Scientist: How does a nanobody grip a surface that mixes greasy side chains with polar ones, whose hydrogen bonds are costly to bury unpaired? This site spans helices, strands and loops of an Acinetobacter initiator Rep protein domain-containing protein.

The target sequence: MHSFSVKELDQLIENDLKEKKKSSKLLIGYKLFNDLMNDPKFYAEVTDSALSATKRKYKNLKIKITTDKYQLHFE

The starting nanobody: QVQLQESGGGLEQPGGSLRLSCATSGVISSFNHVGWYRQAPGKQRELVATFGTDEDKNYADFVEGRFTISRDNAKNTVYLQMNGLRPEDTAVYYCHALRIPPTSYGFPLYWGQGTQVTVSS

Structure prediction before any mutation:
């Protein structure tokens, strides 16, 4: 199976912005999130983005980790 | 409470080598990711290397093959072997670790206190 990449995520984020959906959150399944964290640029942005001791962002979207292993959803 | 302690920093000449160590007070294999950041004076902290859950090793572009991250689970220690050191590698190097819970709006980051690496001719 094809692994989902940070480049593919970035394209989805860009498409969401072009459609003016005003999303503020990115729901990411925990296995997908672990896979994305192997990309050093994604890792660095998420770990540098602290809104508080625990809350993180990617490209101005708040991250919520979910129990559906490979979920990817904009809210 | 997780505690991380770095060691192995020091003064080196360009082209030299250092091996950094980070001892953890917990079980190192329980972290989804462990790794190294660095921060030079007046600059933003930047990622150097990570060791992921599937034993993936990942490096920032500036590493250019000169550094190697590794993990010793029996000793609860992560290492950074630094070869081909350059003056621009001068920084405080921080060990960090994190766990990714199955559901959360985020996750805590754990940091060491840092070890100084200085590269000068």
């Amino acid at each position: 199976m094809h692994s989902f990449s940070v480049k593919e995520l970035d394209q989805l984020i860009e498409n969401d912005l072009k459609e003016k959906k005003k999303s503020s959150k990115l729901l990411i399944g925990y296995k997908l999130f672990n896979d994305l964290m192997n990309d050093p640029k994604f890792y660095a942005e998420v770990t540098d983005s602290a809104l508080s001791a625990t809350k993180r962002k990617y490209k101005n979207l708040k991250i919520k980790i979910t129990t559906d292993k490979y979920q990817l959803h904009f809210e | 409470q997780v505690q991380l302690q770095e060691s192995g920093g020091g003064l080196e000449q360009p082209g030299g080598s250092l091996r950094l160590s980070c001892a953890t007070s917990g079980v190192i294999s329980s972290f989804n990711h462990v790794g190294w950041y660095r921060q030079a004076p007046g600059k933003q902290r930047e990622l150097v290397a990570t060791f992921g859950t599937d034993e993936d090793k990942n490096y920032a572009d500036f590493v250019e093959g000169r550094f190697t991250i590794s993990r010793d689970n029996a000793k609860n220690t992560v290492y950074l072997q630094m070869n081909g050191l350059r003056p621009e590698d001068t920084a405080v190097y921080y060990c960090h670790a994190l766990r990714i819970p199955p559901t959360s709006y985020g996750f805590p980051l754990y940091w060491g206190q840092g070890t100084q690496v200085t590269v000068s001719s």

Colleague: Every structure and verdict here is computed rather than measured. Numbering runs sequentially along each chain, not by an antibody scheme, and mutations always belong to the nanobody. Initially, CDR1, CDR2 and the framework face the target's helices, while CDR3 reaches its strands. Each round is compared with the incumbent, the best design so far.

Scientist: What comes of glycine in place of Tyr105 and isoleucine in place of Phe107, both in CDR3?

Colleague: Predicted affinity is about unchanged, so the starting design stays. Position 105 trades contact with target Lys64 for a backbone hydrogen bond to target Ile65. Isoleucine keeps much of the ring's packing, exchanging target Val46 for Ile63.

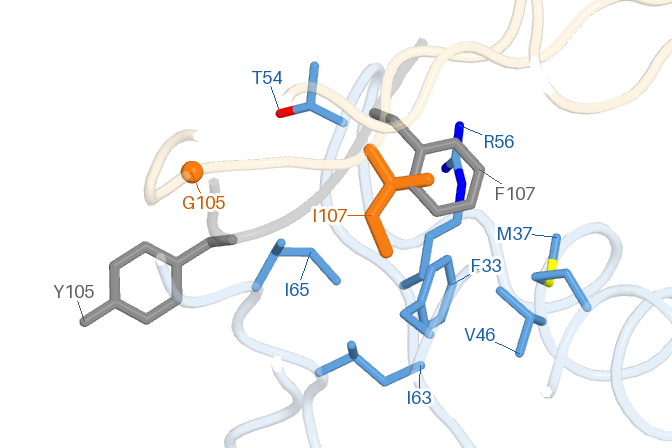
Isoleucine in place of Phe107 and glycine in place of Tyr105 near target Phe33 and Ile65, with old side chains gray, new ones orange and target residues blue. The close-ups each come from a single predicted structure, whose polar contacts are dashed; the text follows the consensus of the predictions, so the two can differ.

Scientist: And tryptophan in place of His96, leucine in place of Thr103 and arginine in place of Tyr105?

Colleague: That variant is less likely to bind, by the model, and has no reliable pose. His96 hydrogen-bonds to target Tyr43 in the incumbent, and tryptophan may be too bulky there, though any of the three could be responsible.

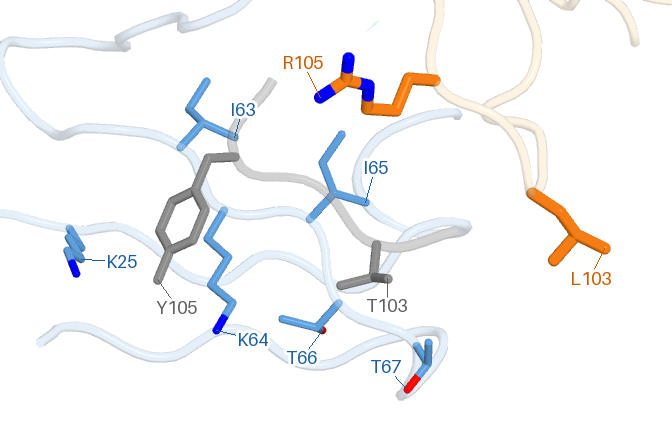
Arginine in place of Tyr105 and leucine in place of Thr103, overlaid on the earlier pose near target Lys64 and Thr67.

Scientist: Phenylalanine in place of His33 in CDR1, with isoleucine in place of Phe107?

Colleague: The pair is expected to enhance affinity and becomes the incumbent. The new ring keeps histidine's contacts with target Met37, Asn38 and Tyr43 and adds packing against Asn34, plausibly suiting this partly greasy patch. Ile107 nestles against target Phe33, Arg56 and Ile65. Neither mutation is tested alone.

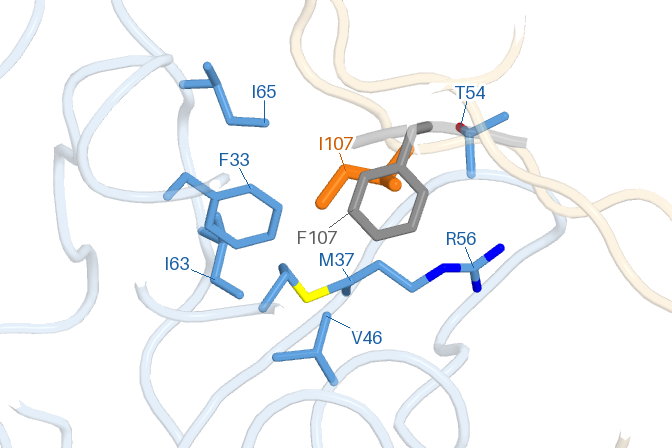
Isoleucine in place of Phe107 among target Phe33, Arg56 and Ile65.

Scientist: Next, glycine in place of Glu55, arginine in place of Asp56 and glycine in place of Tyr105?

Colleague: Binding becomes more likely, by the model, and all three carry forward. Arg56 rests on target Asn38 without aspartate's hydrogen bond, Gly105 only grazes target Lys64 and Ile65, and position 55 makes no lasting contact either way. Those contacts don't explain the gain, but removing negative charge from CDR2 near target Asp35 might.

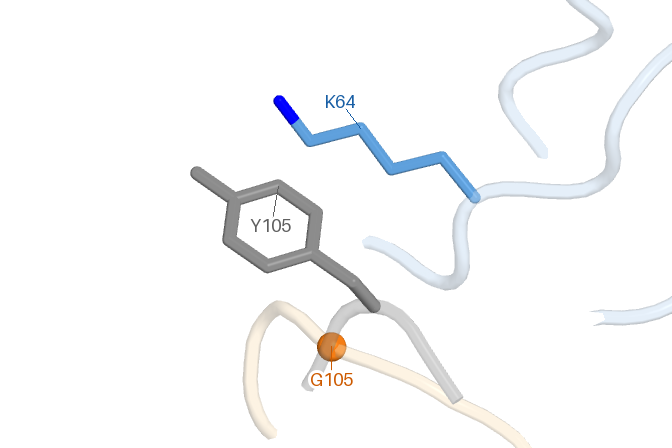
Glycine in place of Tyr105 beside target Lys64.

Scientist: What about serine in place of Arg56 and leucine in place of Ile107?

Colleague: Expect reduced affinity. Short serine hardly reaches target Asn38, and leucine, branching farther from the backbone, loses the incumbent's contact with target Ile63. Either loss could matter.

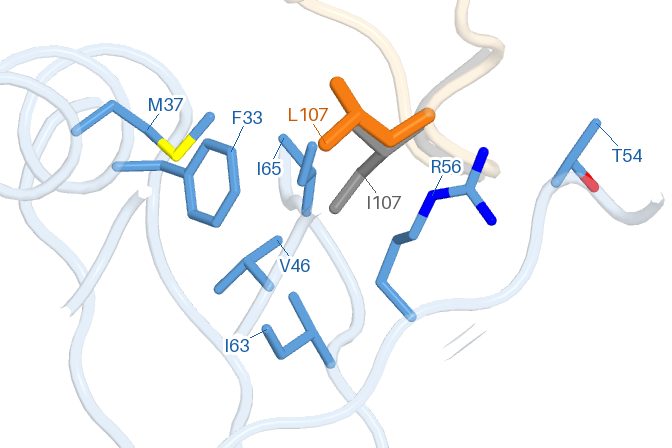
Leucine in place of Ile107 near target Phe33, Ile63 and Ile65.

Scientist: Glutamate in place of Phe33 and aspartate in place of Pro108?

Colleague: By the model, this is far less likely to bind, and no dependable pose emerges. Carboxylates replace the ring lying on target Met37 and Tyr43 and the proline lying on target Thr54. Stripping water from those charges would probably be expensive.

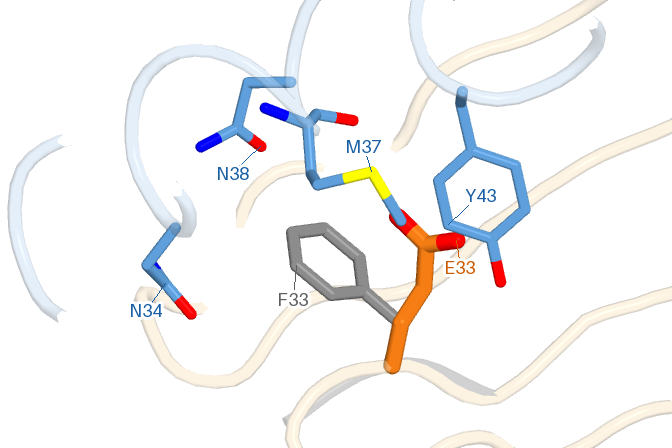
Glutamate in place of Phe33, overlaid on the earlier pose near target Met37 and Tyr43.

Scientist: Arginine in place of Thr50, with leucine in place of both Pro101 and Pro108?

Colleague: A large reduction in affinity is expected. Arginine still touches target Tyr43, and both leucines touch target Thr54. But the nanobody's Asn32 and Tyr37 lose hydrogen bonds to target Asn34 and Thr47, suggesting that crowding or a reshaped CDR3 disturbs the fit.

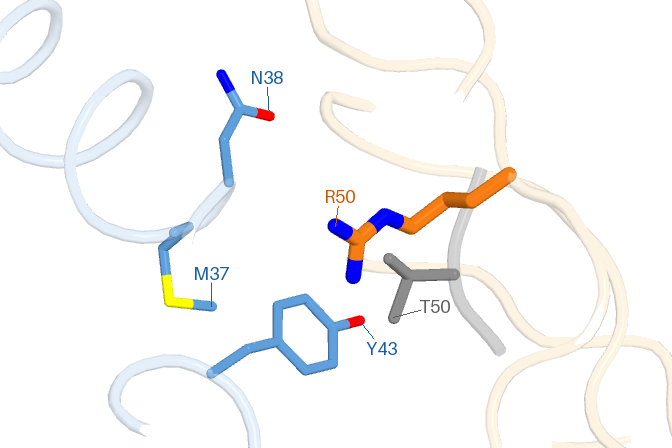
Arginine in place of Thr50 beside target Met37, Asn38 and Tyr43.

Scientist: How about glutamate in place of Asp54 and alanine in place of Gly106?

Colleague: They make binding less likely, by the model. Position 54 loses a faint touch on target Asn38, while alanine, like glycine, just brushes target Thr54. The contacts explain little; perhaps CDR3 needs glycine's backbone freedom.

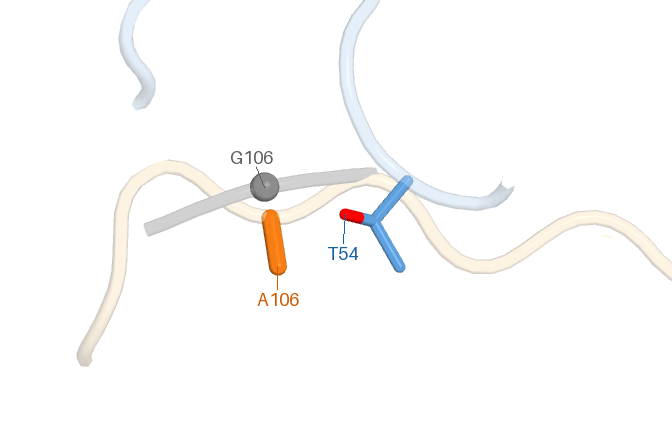
Alanine in place of Gly106 beside target Thr54.

Scientist: Serine in place of Asp54 and histidine in place of Arg56?

Colleague: Expected affinity holds about level, and the incumbent stays. Histidine takes over arginine's packing on target Asn38, while serine gives up only a marginal contact there. Arginine itself seems not to be essential.

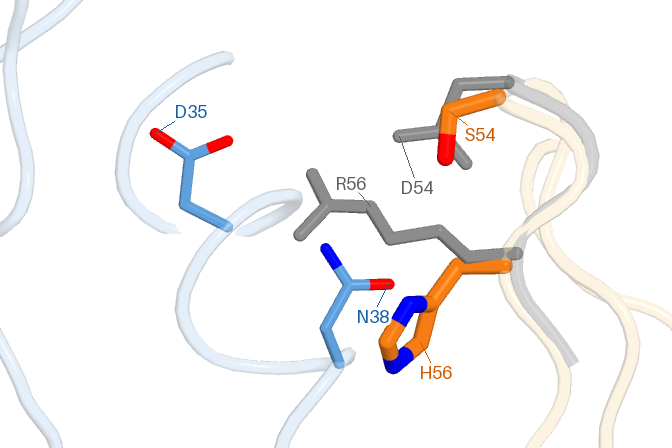
Histidine in place of Arg56 and serine in place of Asp54 near target Asp35 and Asn38.

Scientist: Aspartate in place of Arg56 and isoleucine in place of Pro102?

Colleague: This is expected to reduce affinity. Aspartate regains its hydrogen bond to target Asn38, and isoleucine meets target Tyr30 as proline does. Repulsion from target Asp35, or a looser loop, may outweigh the recovered bond.

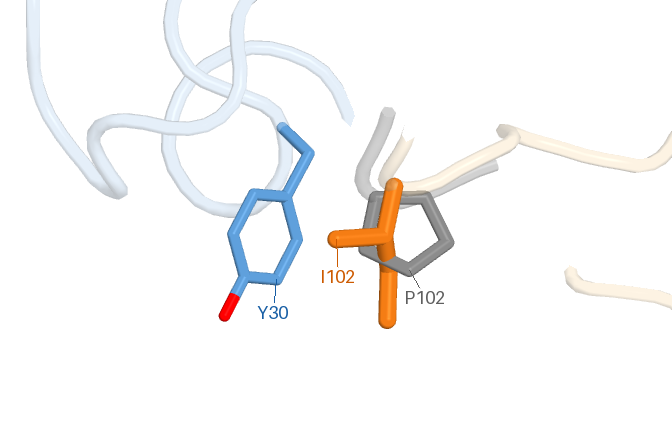
Isoleucine in place of Pro102 beside target Tyr30.

Scientist: Isoleucine in place of Phe33, with tyrosine in place of both Ile100 and Leu109?

Colleague: Binding is much less likely, by the model, with no trustworthy pose. The incumbent's Ile100 fits among target Tyr30, Phe33, Asn34 and Ile65, and its Leu109 against target Thr47 and Arg56. Tyrosines may overfill those spaces just as position 33 loses its flat ring.

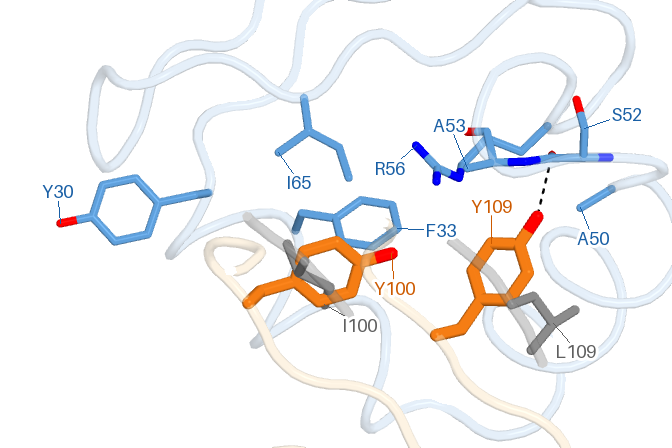
Tyrosine in place of Ile100 and Leu109 near target Tyr30, Phe33 and Arg56.

Scientist: Threonine in place of Asn58 and valine in place of Ile100?

Colleague: Predicted affinity is reduced. Threonine still touches target Pro40 but loses asparagine's hydrogen bonds to the backbone and side chain of target Asn38. Valine, a carbon smaller, no longer reaches target Tyr30 or Asn34. Both replacements look too short.

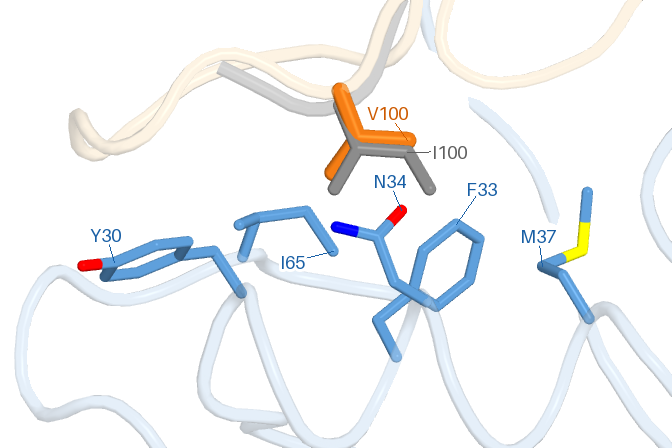
Valine in place of Ile100 among target Tyr30, Phe33, Asn34 and Ile65.

Scientist: What happens with histidine in place of Phe33, aspartate in place of Arg56 and phenylalanine in place of Ile107?

Colleague: Restoring these starting residues is expected to reduce affinity sharply. His33 hydrogen-bonds to target Asn34 and Asp56 to target Asn38, while Phe107 swaps target Ile63 for Val46. The nanobody's Asn32 loses its own bond to target Asn34. New hydrogen bonds need not pay, perhaps because water already satisfies those groups.

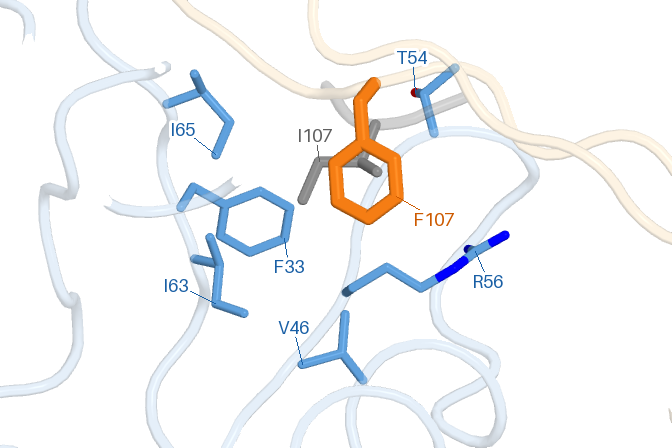
Phenylalanine in place of Ile107 near target Phe33, Val46 and Ile63.

Scientist: Tyrosine in place of Asn32 and alanine in place of Gly106?

Colleague: The design is less likely to bind, by the model. Tyrosine gives up the hydrogen bond to target Asn34. Alanine now presses on target Thr54, but CDR3 loses contact with target Tyr30 and Ile63. Both variants with this alanine decline, hinting that even a methyl group strains the loop.

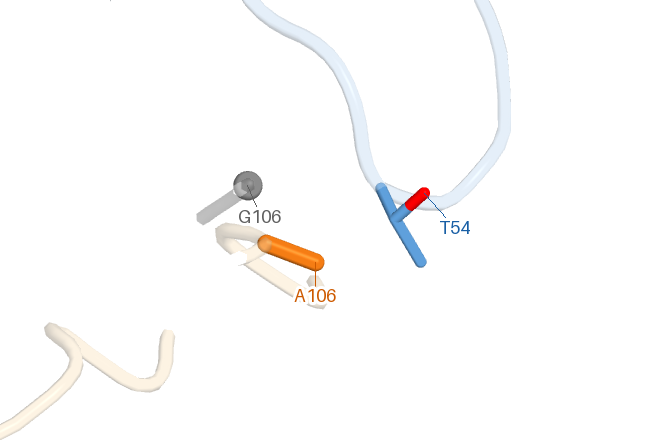
Alanine in place of Gly106 next to target Thr54.

Scientist: Glutamine in place of Pro102 and histidine in place of Pro108?

Colleague: No real change in affinity is expected, so neither is kept. Glutamine leaves target Tyr30, while histidine preserves the contact with target Thr54. A new salt bridge from the nanobody's Arg56 to target Asp35 may offset the losses.

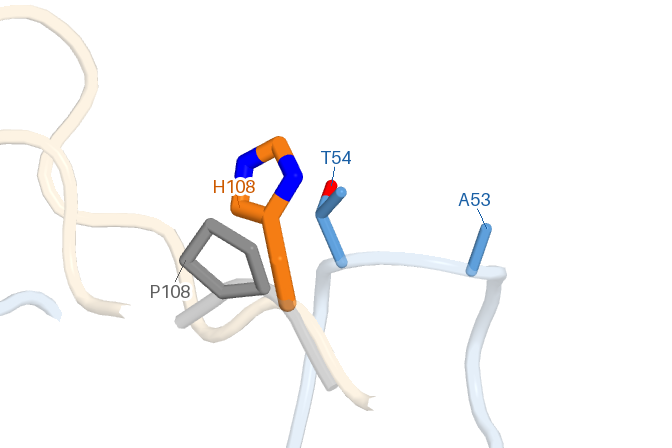
Histidine in place of Pro108 beside target Ala53 and Thr54.

Scientist: Glutamate in place of both Phe33 and Thr103?

Colleague: The model finds binding far less likely and settles on no convincing pose. Thr103 only skims target Ile65 and Thr67, so suspicion falls mainly on putting charge against target Met37 and Tyr43, as in the earlier variant with Glu33.

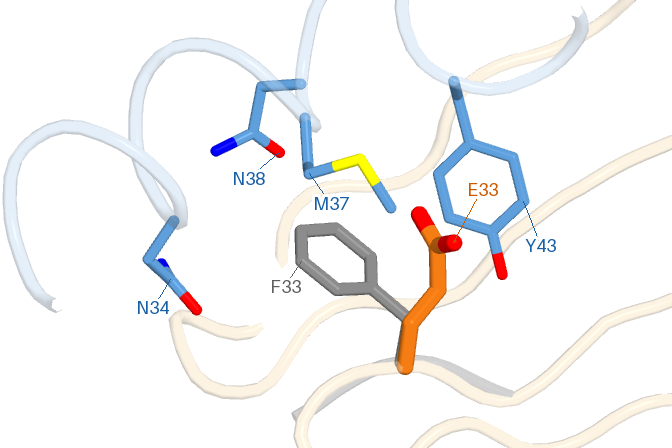
Glutamate in place of Phe33, overlaid on the earlier pose among target Asn34, Met37, Asn38 and Tyr43.

Scientist: Lysine in place of Arg99 and valine in place of Pro101?

Colleague: These are expected to enhance affinity, giving a new incumbent. Neither new residue holds a contact, and the old pair scarcely touch the target either. Elsewhere, the nanobody's Pro102 gains target Ile65 and its Arg56 pairs with target Asp35, though its Asn32 loses a hydrogen bond. The benefit is presumably indirect, through CDR3's shape.

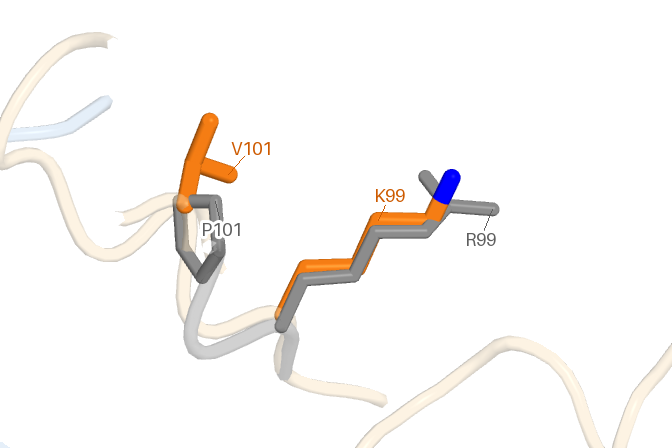
Valine in place of Pro101 and lysine in place of Arg99, with no target residue close enough to draw.

Scientist: Threonine in place of Phe33, serine in place of Gly106 and valine in place of Pro108?

Colleague: Modelled affinity is greatly reduced. Of the ring's partners, threonine retains only target Tyr43. Serine moves against target Thr54 as valine eases away, and the salt bridge to target Asp35 disappears. Underfilling the helical patch is a plausible contributor.

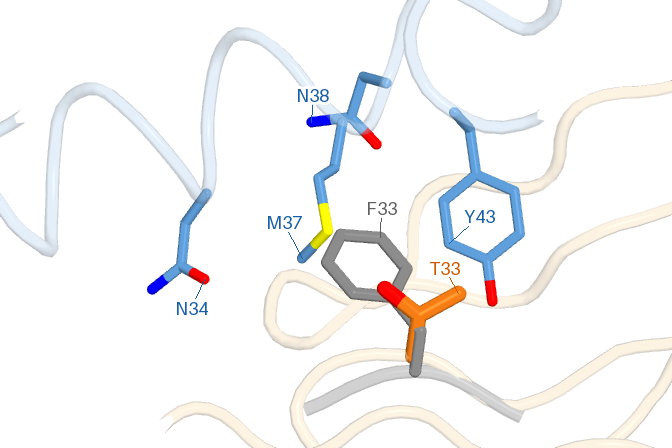
Threonine in place of Phe33 near target Asn34, Met37, Asn38 and Tyr43.

Scientist: Valine in place of Tyr59, tyrosine in place of Leu98 and leucine in place of Pro102?

Colleague: That combination is far less likely to bind, by the model. Tyr98 keeps target Met37, adds Phe33 and Tyr43, and hydrogen-bonds to Asn34. However, Leu102 loses target Ile65, Val59 no longer grazes target Pro40, and framework contacts with target Ala44 and Asp48 go. The larger ring may wedge the partners apart.

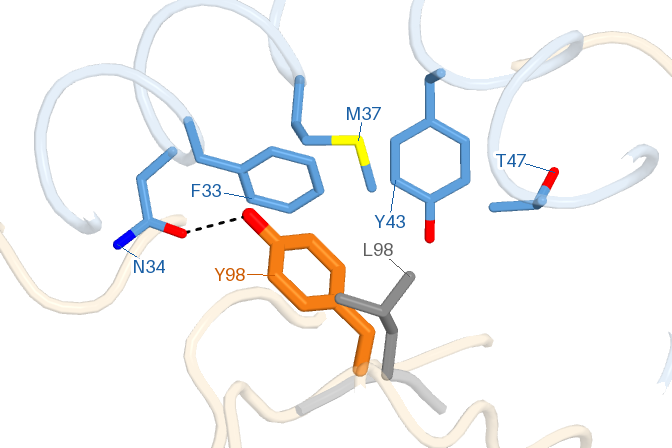
Tyrosine in place of Leu98 among target Phe33, Asn34, Met37 and Tyr43.

Scientist: Which design comes out best overall?

Colleague: The incumbent, carrying Phe33, Gly55, Arg56, Lys99, Val101, Gly105 and Ile107. By the model, it is far more likely to bind than the start, and its interface is confidently predicted.

Its sequence: QVQLQESGGGLEQPGGSLRLSCATSGVISSFNFVGWYRQAPGKQRELVATFGTDGRKNYADFVEGRFTISRDNAKNTVYLQMNGLRPEDTAVYYCHALKIVPTSGGIPLYWGQGTQVTVSS

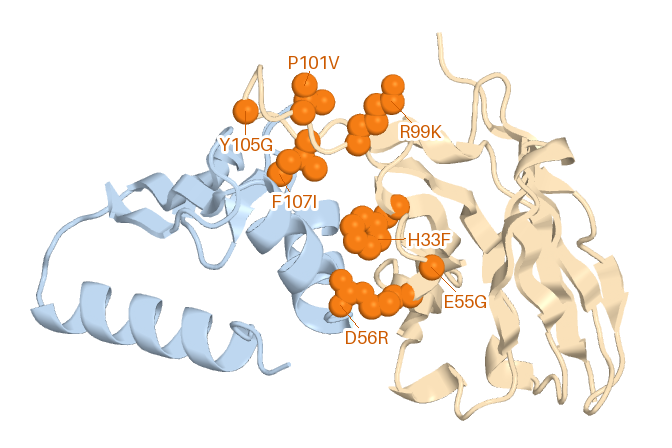
The final complex, target pale blue and nanobody pale orange, with side chains that differ from the start as orange spheres.

Scientist: So what does this target want?

Colleague: Mutations come in groups, so single-position preferences are inferences. On the helices, the predictions favor the nanobody's Phe33 over target Met37 and Tyr43, supported by compact Thr50, His96 and Leu98. Framework Leu47 supplies greasy packing, Tyr37 hydrogen-bonds to target Thr47 and Asp48, and Asn58 does so to target Asn38. Position 56 suits arginine or histidine, long enough to pack and not acidic.

Toward the strands, they favor isoleucine at nanobody positions 100 and 107, against target Phe33 and Ile65, with Leu109 alongside on target Thr47. Glycines at 105 and 106 may help CDR3 make its backbone hydrogen bonds to target Ile65 and Thr54. The predictions argue against charged or small residues at nanobody position 33, extra bulk at 50, 96, 98 or 100, and sacrificing a snug fit for added hydrogen bonds.